Stepwise mutation of an antibody against a Hexamita inflata calcium-binding domain

The target is a calcium-binding domain from Hexamita inflata, possibly one part of a larger protein. The site is mostly helical, mixes charged and hydrophobic side chains, and includes the acidic end of the chain.

Target sequence: MPKYSIEQFENMFKEADVNKDHKISLPEIISYLLSKSMKVNEDRTKKYFAMFDKDQSQYLDIKEWVRLMEVLYGDE

Starting antibody Fv: VH: QVQLQESGPGLVKPSQTLSLTCSFSGFSLSTETVAVGWIRQPSGKGLEWLAHIFYDDRAYYNPSLKSRLTISKDTSKNQVSLKITSVTAADTAVYFCARLATKLKIFDSWGQGTLVTVSS VL: DIQMTQSTSSLSASVGDRVTITCRASQSNYFKVNWYQQKPGKAVKLLIYWADNLSSGVPSRFSGSGSGTDYTLTISSLQQEDFATYFCQQRLNGVRTFGQGTKLEIK

Predicted complex (target, then binder):
Amino acid sequence: MPKYSIEQFENMFKEADVNKDHKISLPEIISYLLSKSMKVNEDRTKKYFAMFDKDQSQYLDIKEWVRLMEVLYGDE
Amino acid sequence: QVQLQESGPGLVKPSQTLSLTCSFSGFSLSTETVAVGWIRQPSGKGLEWLAHIFYDDRAYYNPSLKSRLTISKDTSKNQVSLKITSVTAADTAVYFCARLATKLKIFDSWGQGTLVTVSS
Amino acid sequence: DIQMTQSTSSLSASVGDRVTITCRASQSNYFKVNWYQQKPGKAVKLLIYWADNLSSGVPSRFSGSGSGTDYTLTISSLQQEDFATYFCQQRLNGVRTFGQGTKLEIK
């Protein structure tokens, strides 16, 4: 059963970006996912966060977020 | 080190069933982290994904070919098999097996391929 | 209706050239595009995954870009070992579809 569309992941980014600076840090990601009662593997999330944070800014933009969410929660 | 090797009949007559086996080493098909699949390439043409199978026997097929394909596994032998029914000349191709890394959803290791010719 | 189109089937270039190969998806796939390299007699090699991520062990002269329906593989300075056939591949609704391939030949 598909859980999320790409549009839903984009909307989640907008919701999680509370201060509206168009980027999200790893702690903010984990906090957001837990607030949605989603299953979170912190080591896996940290690993893939680092993989998609190409400039090592410690933040993901919406594009990088969608890739992370597709890895963690995307369909086949 | 991860290795995959295809074996097949070489020559198959039209209307028969083509059977292929992928034997692999350096990993097991025993967890959710990998799957094994099949991709083919007719001579001088592009690649076509056929199917892949997970450790728990969930199987995914190319919808355009699904009615003719069956993928199965034997975990204890580190083997994955593909059957294609009712073959025609259009099924002549090099057949590859490959490991699918299930988190990134990429085919990260491929076999060298085996040629199967469908001819009378 | 799910298709990947590589409009160029063959491309001639010289060592040192900058080469671009493009793919168009029939529907937006939002970065679910990989690039593979095939040489005769060798196993197919993953180059780029998720549009622009370089696979481990792939030289940095390879890069990927694109979004929506249009995706590009770039080789910044072509080397002799880069003459091969290149395939884009998308994943959409669980279905994997490859482009027709672009054969890169020495001029």
């Amino acid at each position: 059963m598909p859980k999320y569309s790409i549009e839903q992941f984009e909307n989640m980014f907008k919701e999680a970006d509370v201060n509206k600076d168009h980027k999200i840090s790893l702690p903010e990601i984990i906090s957001y996912l837990l607030s949605k009662s989603m299953k979170v593997n912190e080591d896996r999330t940290k690993k893939y966060f680092a993989m998609f944070d190409k400039d090592q800014s410690q933040y993901l933009d919406i594009k990088e977020w969608v890739r992370l969410m597709e890895v963690l929660y995307g369909d086949e | 080190q991860v290795q995959l090797q295809e074996s097949g009949p070489g020559l198959v007559k039209p209307s028969q069933t083509l059977s292929l086996t992928c034997s692999f080493s350096g990993f097991s098909l025993s967890t959710e982290t990998v799957a094994v699949g099949w991709i083919r390439q007719p001579s001088g043409k592009g690649l076509e994904w056929l199917a892949h199978i997970f450790y728990d026997d969930r199987a995914y097929y190319n919808p355009s070919l699904k009615s003719r394909l069956t993928i199965s596994k034997d975990t204890s032998k580190n083997q994955v098999s593909l059957k294609i029914t009712s073959v025609t000349a259009a099924d002549t191709a090099v057949y590859f097996c490959a490991r699918l890394a299930t988190k990134l959803k990429i085919f990260d290791s491929w076999g060298q391929g085996t040629l199967v010719t469908v001819s009378s | 209706d799910i298709q990947m189109t590589q409009s160029t089937s063959s491309l001639s270039a010289s060592v040192g050239d900058r080469v671009t190969i493009t793919c168009r998806a029939s529907q937006s796939n939002y970065f679910k595009v990989n690039w593979y390299q095939q040489k005769p007699g060798k196993a197919v090699k993953l180059l780029i995954y998720w549009a622009d991520n370089l696979s481990s062990g792939v030289p940095s002269r390879f890069s990927g870009s694109g979004s929506g329906t249009d995706y590009t593989l770039t080789i910044s300075s072509l080397q002799q070992e880069d003459f091969a056939t290149y395939f884009c591949q998308q994943r959409l609704n669980g279905v994997r579809t490859f482009g027709q391939g672009t054969k890169l030949e020495i001029k």

Nothing here is measured: all structures and outcomes are computed predictions. Residues are numbered sequentially along each chain, not by an antibody scheme.

At the start, the third heavy-chain binding loop lies against target Arg44, Tyr48 and Met51. The light chain covers target Ile6 and the helix from Lys63 to Val71, and both chains meet the target's last residue, Glu76. Each step mutates the best design so far, and only improvements are carried forward.

The first step pairs light-chain Asn29→Thr and Tyr30→Ile. This variant is predicted to bind less avidly than the starting design. Tyr30 rests against target Ile6, Glu10 and Val66 and hydrogen-bonds to Glu10, while Asn29 has no steady contact. Isoleucine cannot make that bond, but the variant has no reliable pose, so the cause stays open.

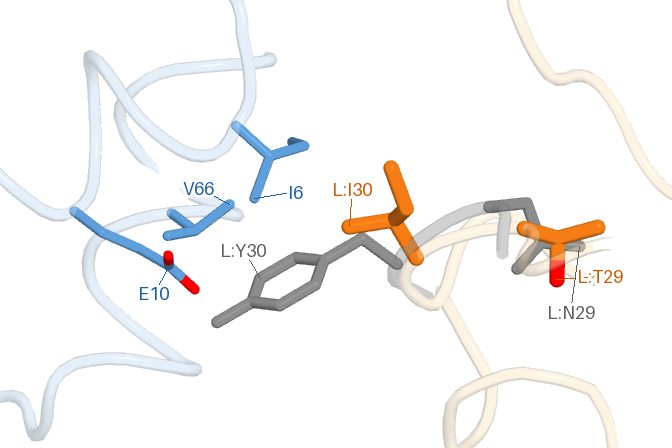
Light-chain Tyr30→Ile and Asn29→Thr near target Ile6, Glu10 and Val66, with old side chains gray, new ones orange and target residues blue. Here and below, any dashes link polar atoms that lie close in one sampled model; the text follows the consensus of the predictions, so the two can differ.

Next come light-chain Phe31→Glu and Ser55→His. The variant is predicted to perform on par with the starting design. Phe31 lies against target Lys63 and Arg67, and glutamate forms salt bridges with both, while position 55 stays out of contact. Packing on target Glu70, Val71 and Glu76 thins elsewhere, which may cancel the benefit of pairing charges.

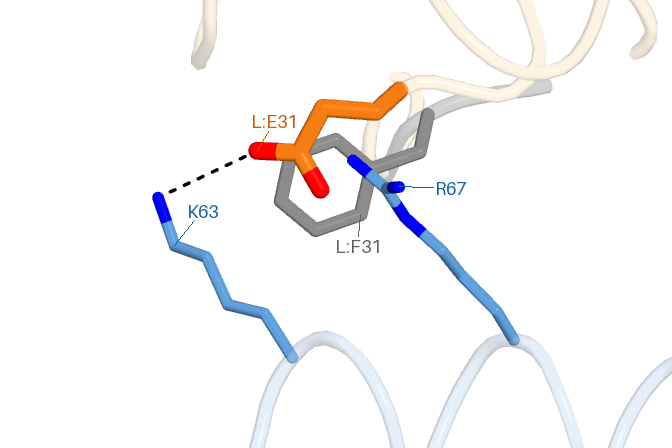
Light-chain Phe31→Glu beside target Lys63 and Arg67.

The following step combines heavy-chain Arg58→Tyr with light-chain Phe31→Arg. By the model's reckoning, this is a far weaker binder than the starting design. Arg58 has no steady contact to lose, whereas the new arginine would face target Lys63 and Arg67. Charge repulsion is plausible, though the variant cannot be placed with confidence.

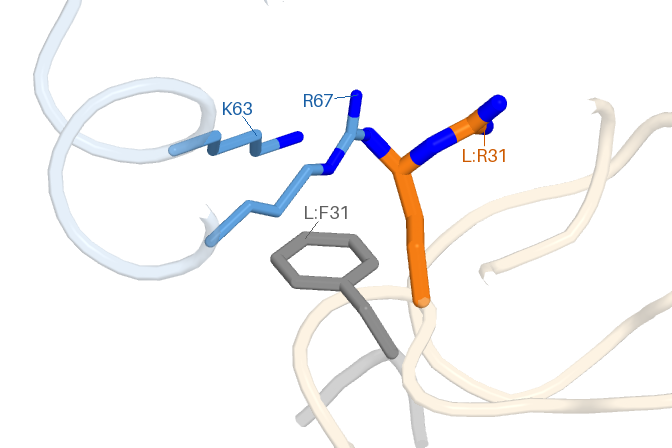
Light-chain Phe31→Arg beside target Lys63 and Arg67.

With light-chain Tyr30→His and Phe31→Leu, modeling suggests that the antibody retains its starting affinity. The smaller side chains still touch target Ile6 and Lys63 respectively, but give up Glu10, Val66 and Arg67. The hydrogen bond from light-chain Tyr30 to target Glu10 therefore appears dispensable.

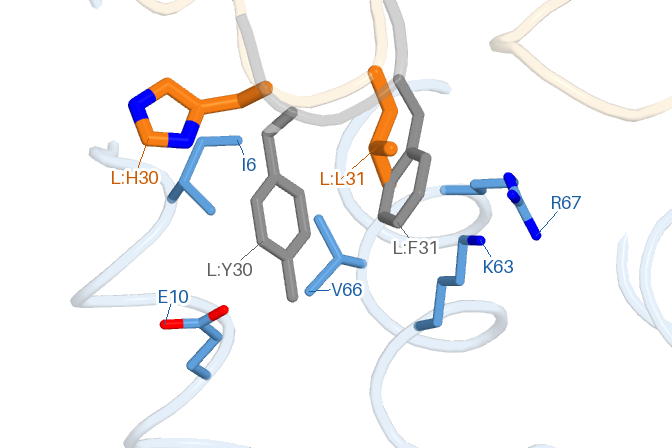
Light-chain Tyr30→His and Phe31→Leu with target Ile6, Glu10, Lys63, Val66 and Arg67.

Light-chain Phe31→Tyr, Trp50→His and Asn53→Trp are tried together. The variant is expected to bind worse than the starting design. Trp50 spreads across target Arg67, Glu70 and Val71, a surface that histidine would cover less fully, and a bulky tryptophan replaces the asparagine against target Phe52. Either could hurt, as could the added hydroxyl at position 31, but no dependable pose settles the matter.

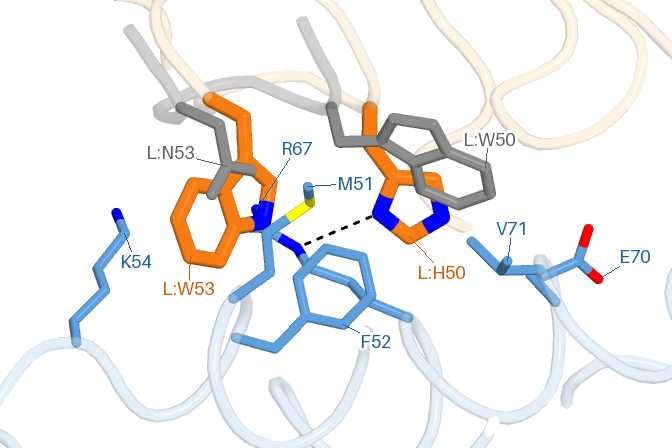
Light-chain Asn53→Trp and Trp50→His with target Met51, Phe52, Lys54, Arg67, Glu70 and Val71.

The next step joins heavy-chain Lys103→Tyr to light-chain Tyr30→Gly. This variant is predicted to bind far more avidly than the starting design. Lys103 holds a positive charge close to target Arg44. Tyrosine replaces that repulsion with a hydrogen bond, keeps the packing on target Arg44 and Tyr48, and reaches Val71.

On the light chain, Gly30 only grazes target Ile6, while Phe31 shifts from target Lys63 onto Ile6 and Glu70, perhaps using the vacated room. The credit cannot be divided, and both mutations are carried forward.

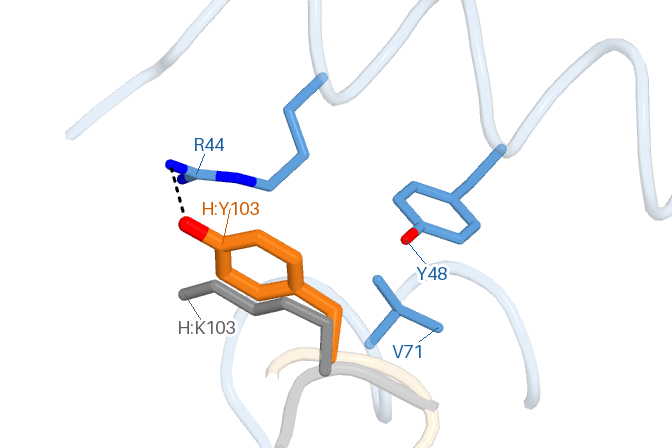
Heavy-chain Lys103→Tyr with target Arg44, Tyr48 and Val71.

Heavy-chain Tyr103→Trp and Lys105→Phe follow. The variant is expected to perform far worse than the best design so far. Tryptophan stays on target Tyr48, adding a hydrogen bond involving the backbone, but loses Arg44 and Val71. Neighboring heavy-chain Leu104 also slips off target Tyr48, so the larger ring may fit poorly. Phe105 still touches target Glu76 but offers that acid no positive charge.

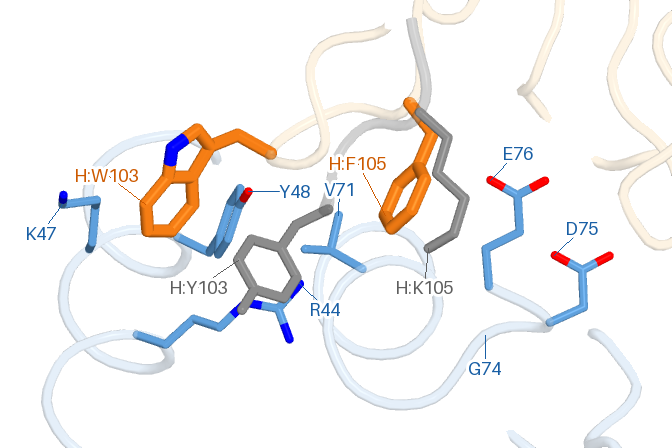
Heavy-chain Tyr103→Trp and Lys105→Phe with target residues including Arg44, Tyr48, Val71 and Glu76.

Another step combines heavy-chain Tyr103→Phe with light-chain Ala51→Trp and Arg96→Phe. The model rates it a much weaker binder than the best design so far. Phe103 keeps tyrosine's packing but lacks the hydroxyl that bonds to target Arg44. Trp51 gains contact with target Arg67, while Glu76 loses its packing against heavy-chain Phe54 and Tyr60 and its faint contact with light-chain position 96. Both the missing hydroxyl and the disturbed target tail may contribute.

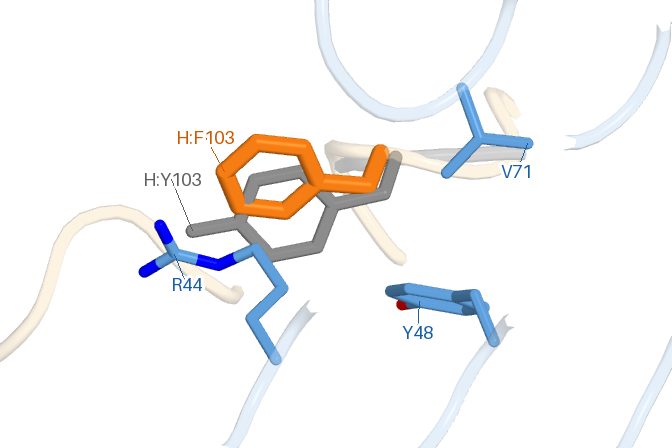
Heavy-chain Tyr103→Phe with target Arg44, Tyr48 and Val71.

Upon light-chain Asp52→Gly, Asn53→Ser and Asn93→Arg, modeled affinity stays near that of the best design so far. The salt bridge from Asp52 to target Arg67 disappears, as does the hydrogen bond from Asn53 to target Lys54. Position 93 only brushes the target's tail either way. The lost bonds seem to add little, as is common where water competes for polar groups.

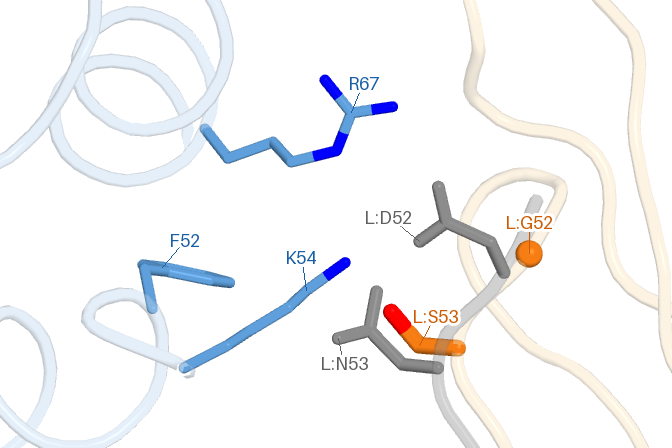
Light-chain Asp52→Gly and Asn53→Ser near target Phe52, Lys54 and Arg67.

Heavy-chain Tyr103→Leu comes with light-chain Phe31→Asp. The variant is predicted to bind far worse than the best design so far. Leucine touches the same target residues as tyrosine but cannot hydrogen-bond to Arg44. Aspartate forms a salt bridge with target Arg67 while abandoning the ring's contacts with Ile6, Val66 and Glu70. Light-chain Arg91 also loses its bonds to target Glu70 and Asp75, so the damage may have several sources.

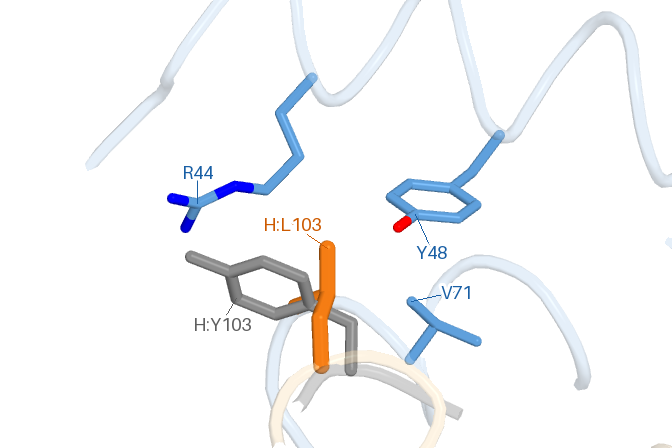
Heavy-chain Tyr103→Leu with target Arg44, Tyr48 and Val71.

Next are heavy-chain Phe54→His and Arg58→His. This variant is expected to bind more avidly than the best design so far. Phe54 merely leans on target Glu76, whereas histidine also hydrogen-bonds to it, and light-chain Arg96 gains a bond to the same residue's backbone. A polar ring plausibly suits this acid better. Position 58 has no steady contact before or after, though an indirect effect is possible. Both mutations are kept.

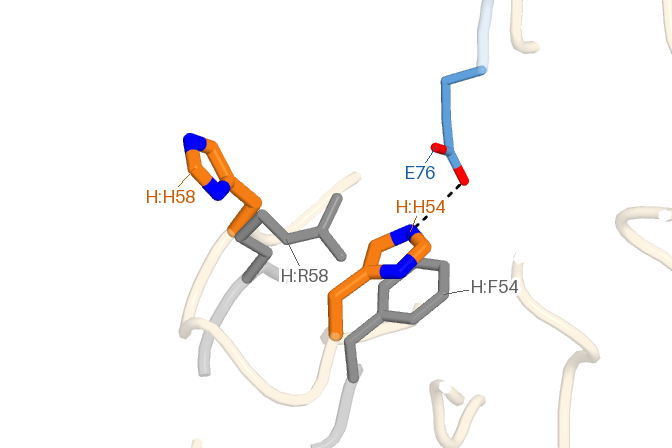
Heavy-chain Phe54→His and Arg58→His with target Glu76.

Heavy-chain His54→Tyr is then combined with light-chain Asn29→Ser and Asn53→Gly. The variant is predicted to perform better than the best design so far. Like histidine, tyrosine packs against target Glu76 and hydrogen-bonds to it. Ser29 and Gly53 only skim target Ile6 and Lys54, and light-chain Asp52 loses its salt bridge to target Arg67. These contacts do not explain the gain. All three mutations are carried forward.

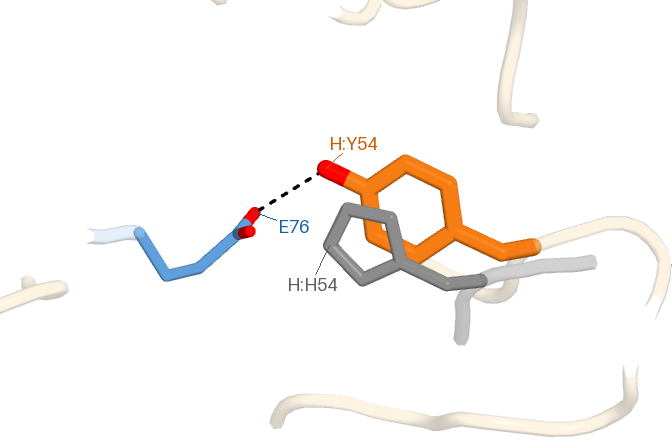
Heavy-chain His54→Tyr beside target Glu76.

The next pair is heavy-chain Leu100→Asn and light-chain Arg91→His. By the model's reckoning, this is a far weaker binder than the best design so far. Leu100 hardly reaches target Glu76, but Arg91 forms a salt bridge with target Glu70 and bonds to the backbone of Asp75 and Glu76. A shorter, mostly neutral histidine is unlikely to do the same, although there is no trustworthy pose to confirm it.

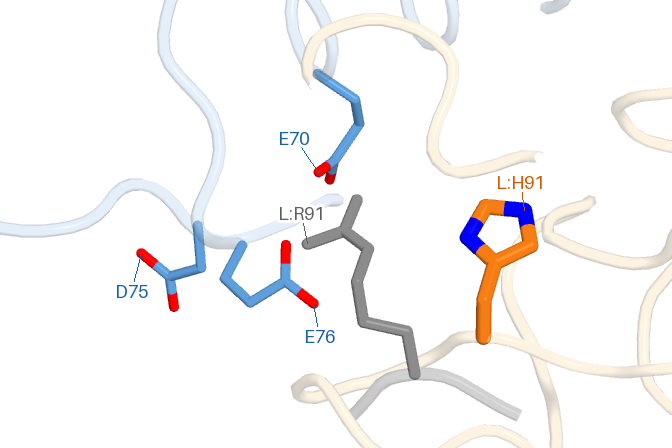
Light-chain Arg91→His with target Glu70, Asp75 and Glu76.

With heavy-chain Tyr103→Arg and light-chain Phe31→Asp, modeling suggests a large loss of affinity relative to the best design so far. Arginine bonds to the backbone of target Val71 and Leu72, but returns a positive charge to the neighborhood of Arg44. Aspartate trades the ring's broad packing for salt bridges with target Lys63 and Arg67. The new polar bonds apparently cannot repay what is lost.

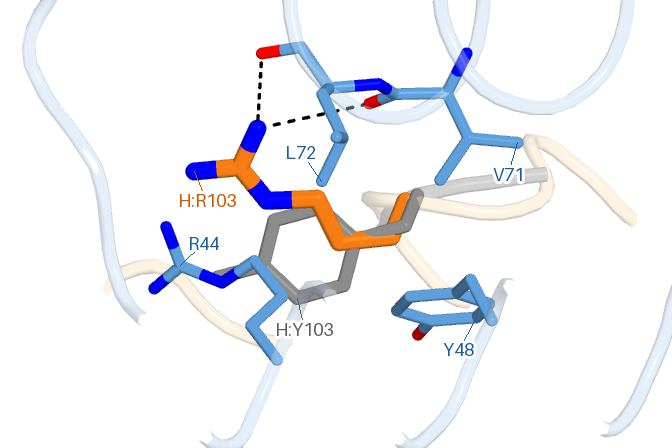
Heavy-chain Tyr103→Arg with target Arg44, Tyr48, Val71 and Leu72.

Heavy-chain Tyr60→Asn is paired with light-chain Gly94→Ser. The variant is expected to bind much worse than the best design so far. Both new side chains hydrogen-bond to target Glu76, but that residue loses the ring of Tyr60 and its bond to heavy-chain His52. The existing arrangement around the glutamate seems to be worth more than added hydrogen bonds.

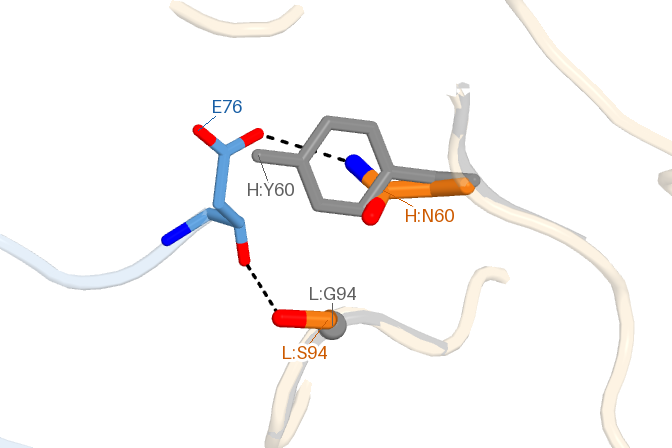
Light-chain Gly94→Ser and heavy-chain Tyr60→Asn around target Glu76.

Heavy-chain Thr102→Val and light-chain Asn93→Ser come next. The variant is predicted to bind about as well as the best design so far. Position 102 has no steady contact in either form. Ser93 gives up a hydrogen bond to target Lys3 and just grazes Glu76, suggesting that the bond matters little. Neither mutation is kept.

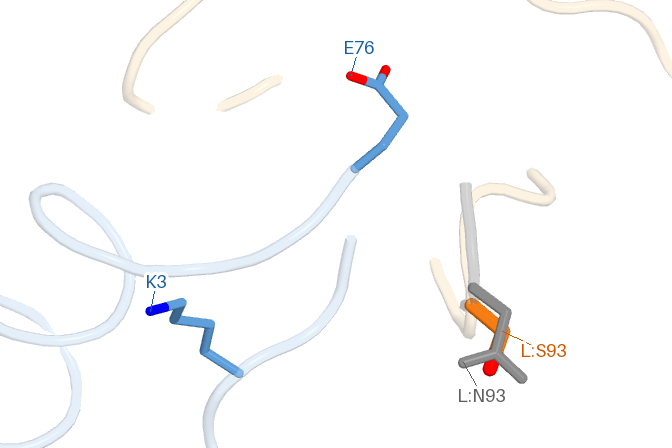
Light-chain Asn93→Ser with target Lys3 and Glu76.

Another step brings heavy-chain His52→Tyr and light-chain Gly94→Lys. The variant is expected to perform worse than the best design so far. Both positions keep their hydrogen bonds to target Glu76, and lysine adds packing on Asp75 and Glu76. However, light-chain Arg96 loses its salt bridge to that glutamate, perhaps because the larger side chains crowd it.

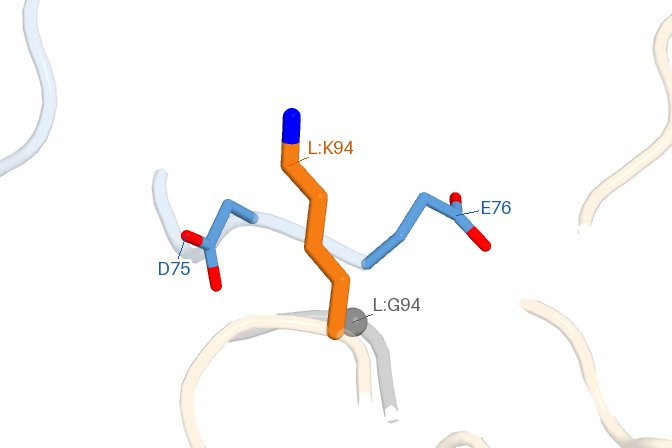
Light-chain Gly94→Lys beside target Asp75 and Glu76.

Heavy-chain Leu104→Trp is tried with Tyr49→Arg in the light-chain framework. The model rates this a weaker binder than the best design so far. Leucine sits on target Met51, whereas tryptophan lies against Tyr48 and Phe52, and Arg49 loses tyrosine's slight touch on the same methionine. Leaving target Met51 uncovered may outweigh the contacts gained elsewhere.

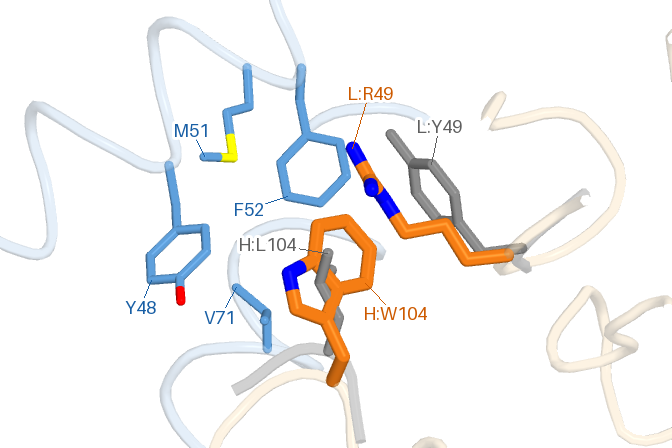
Heavy-chain Leu104→Trp and light-chain Tyr49→Arg with target Tyr48, Met51, Phe52 and Val71.

The best design overall carries heavy-chain Phe54→Tyr, Arg58→His and Lys103→Tyr with light-chain Asn29→Ser, Tyr30→Gly and Asn53→Gly. It is predicted to bind far better than the start, and its interface is modeled with confidence.

Final sequence: VH: QVQLQESGPGLVKPSQTLSLTCSFSGFSLSTETVAVGWIRQPSGKGLEWLAHIYYDDHAYYNPSLKSRLTISKDTSKNQVSLKITSVTAADTAVYFCARLATYLKIFDSWGQGTLVTVSS VL: DIQMTQSTSSLSASVGDRVTITCRASQSSGFKVNWYQQKPGKAVKLLIYWADGLSSGVPSRFSGSGSGTDYTLTISSLQQEDFATYFCQQRLNGVRTFGQGTKLEIK

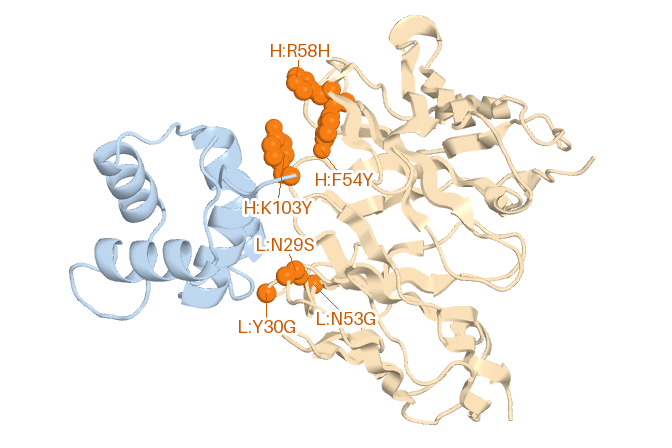
The final complex, with the target pale blue, the antibody pale orange and side chains that differ from the start as orange spheres.

Against this target, the predictions favor tyrosine at heavy-chain 103, where a neutral ring covers target Tyr48 and Val71 and a hydroxyl can bond to Arg44. Every variant replacing it fares far worse in the model, though each carries other mutations. The favored packing on the helices also uses heavy-chain Leu104 on target Met51, light-chain Trp50 across target Phe52, Arg67, Glu70 and Val71, and light-chain Phe31, next to a glycine at 30, on target Ile6 and Val66.

For the acidic patch, the predictions favor polar rings and well-placed positive charges. Heavy-chain His52, Tyr54, Tyr60 and Lys105 surround target Glu76 together with light-chain Gly94 and Arg96, while light-chain Lys32 and Arg91 pair with target Glu70. Light-chain positions 52 and 93 appear tolerant. The predictions argue against positive charge facing target Arg44, Lys63 or Arg67, extra bulk at heavy-chain 103 and 104 or light-chain 94, and giving up a well-packed ring merely to add a salt bridge or hydrogen bond.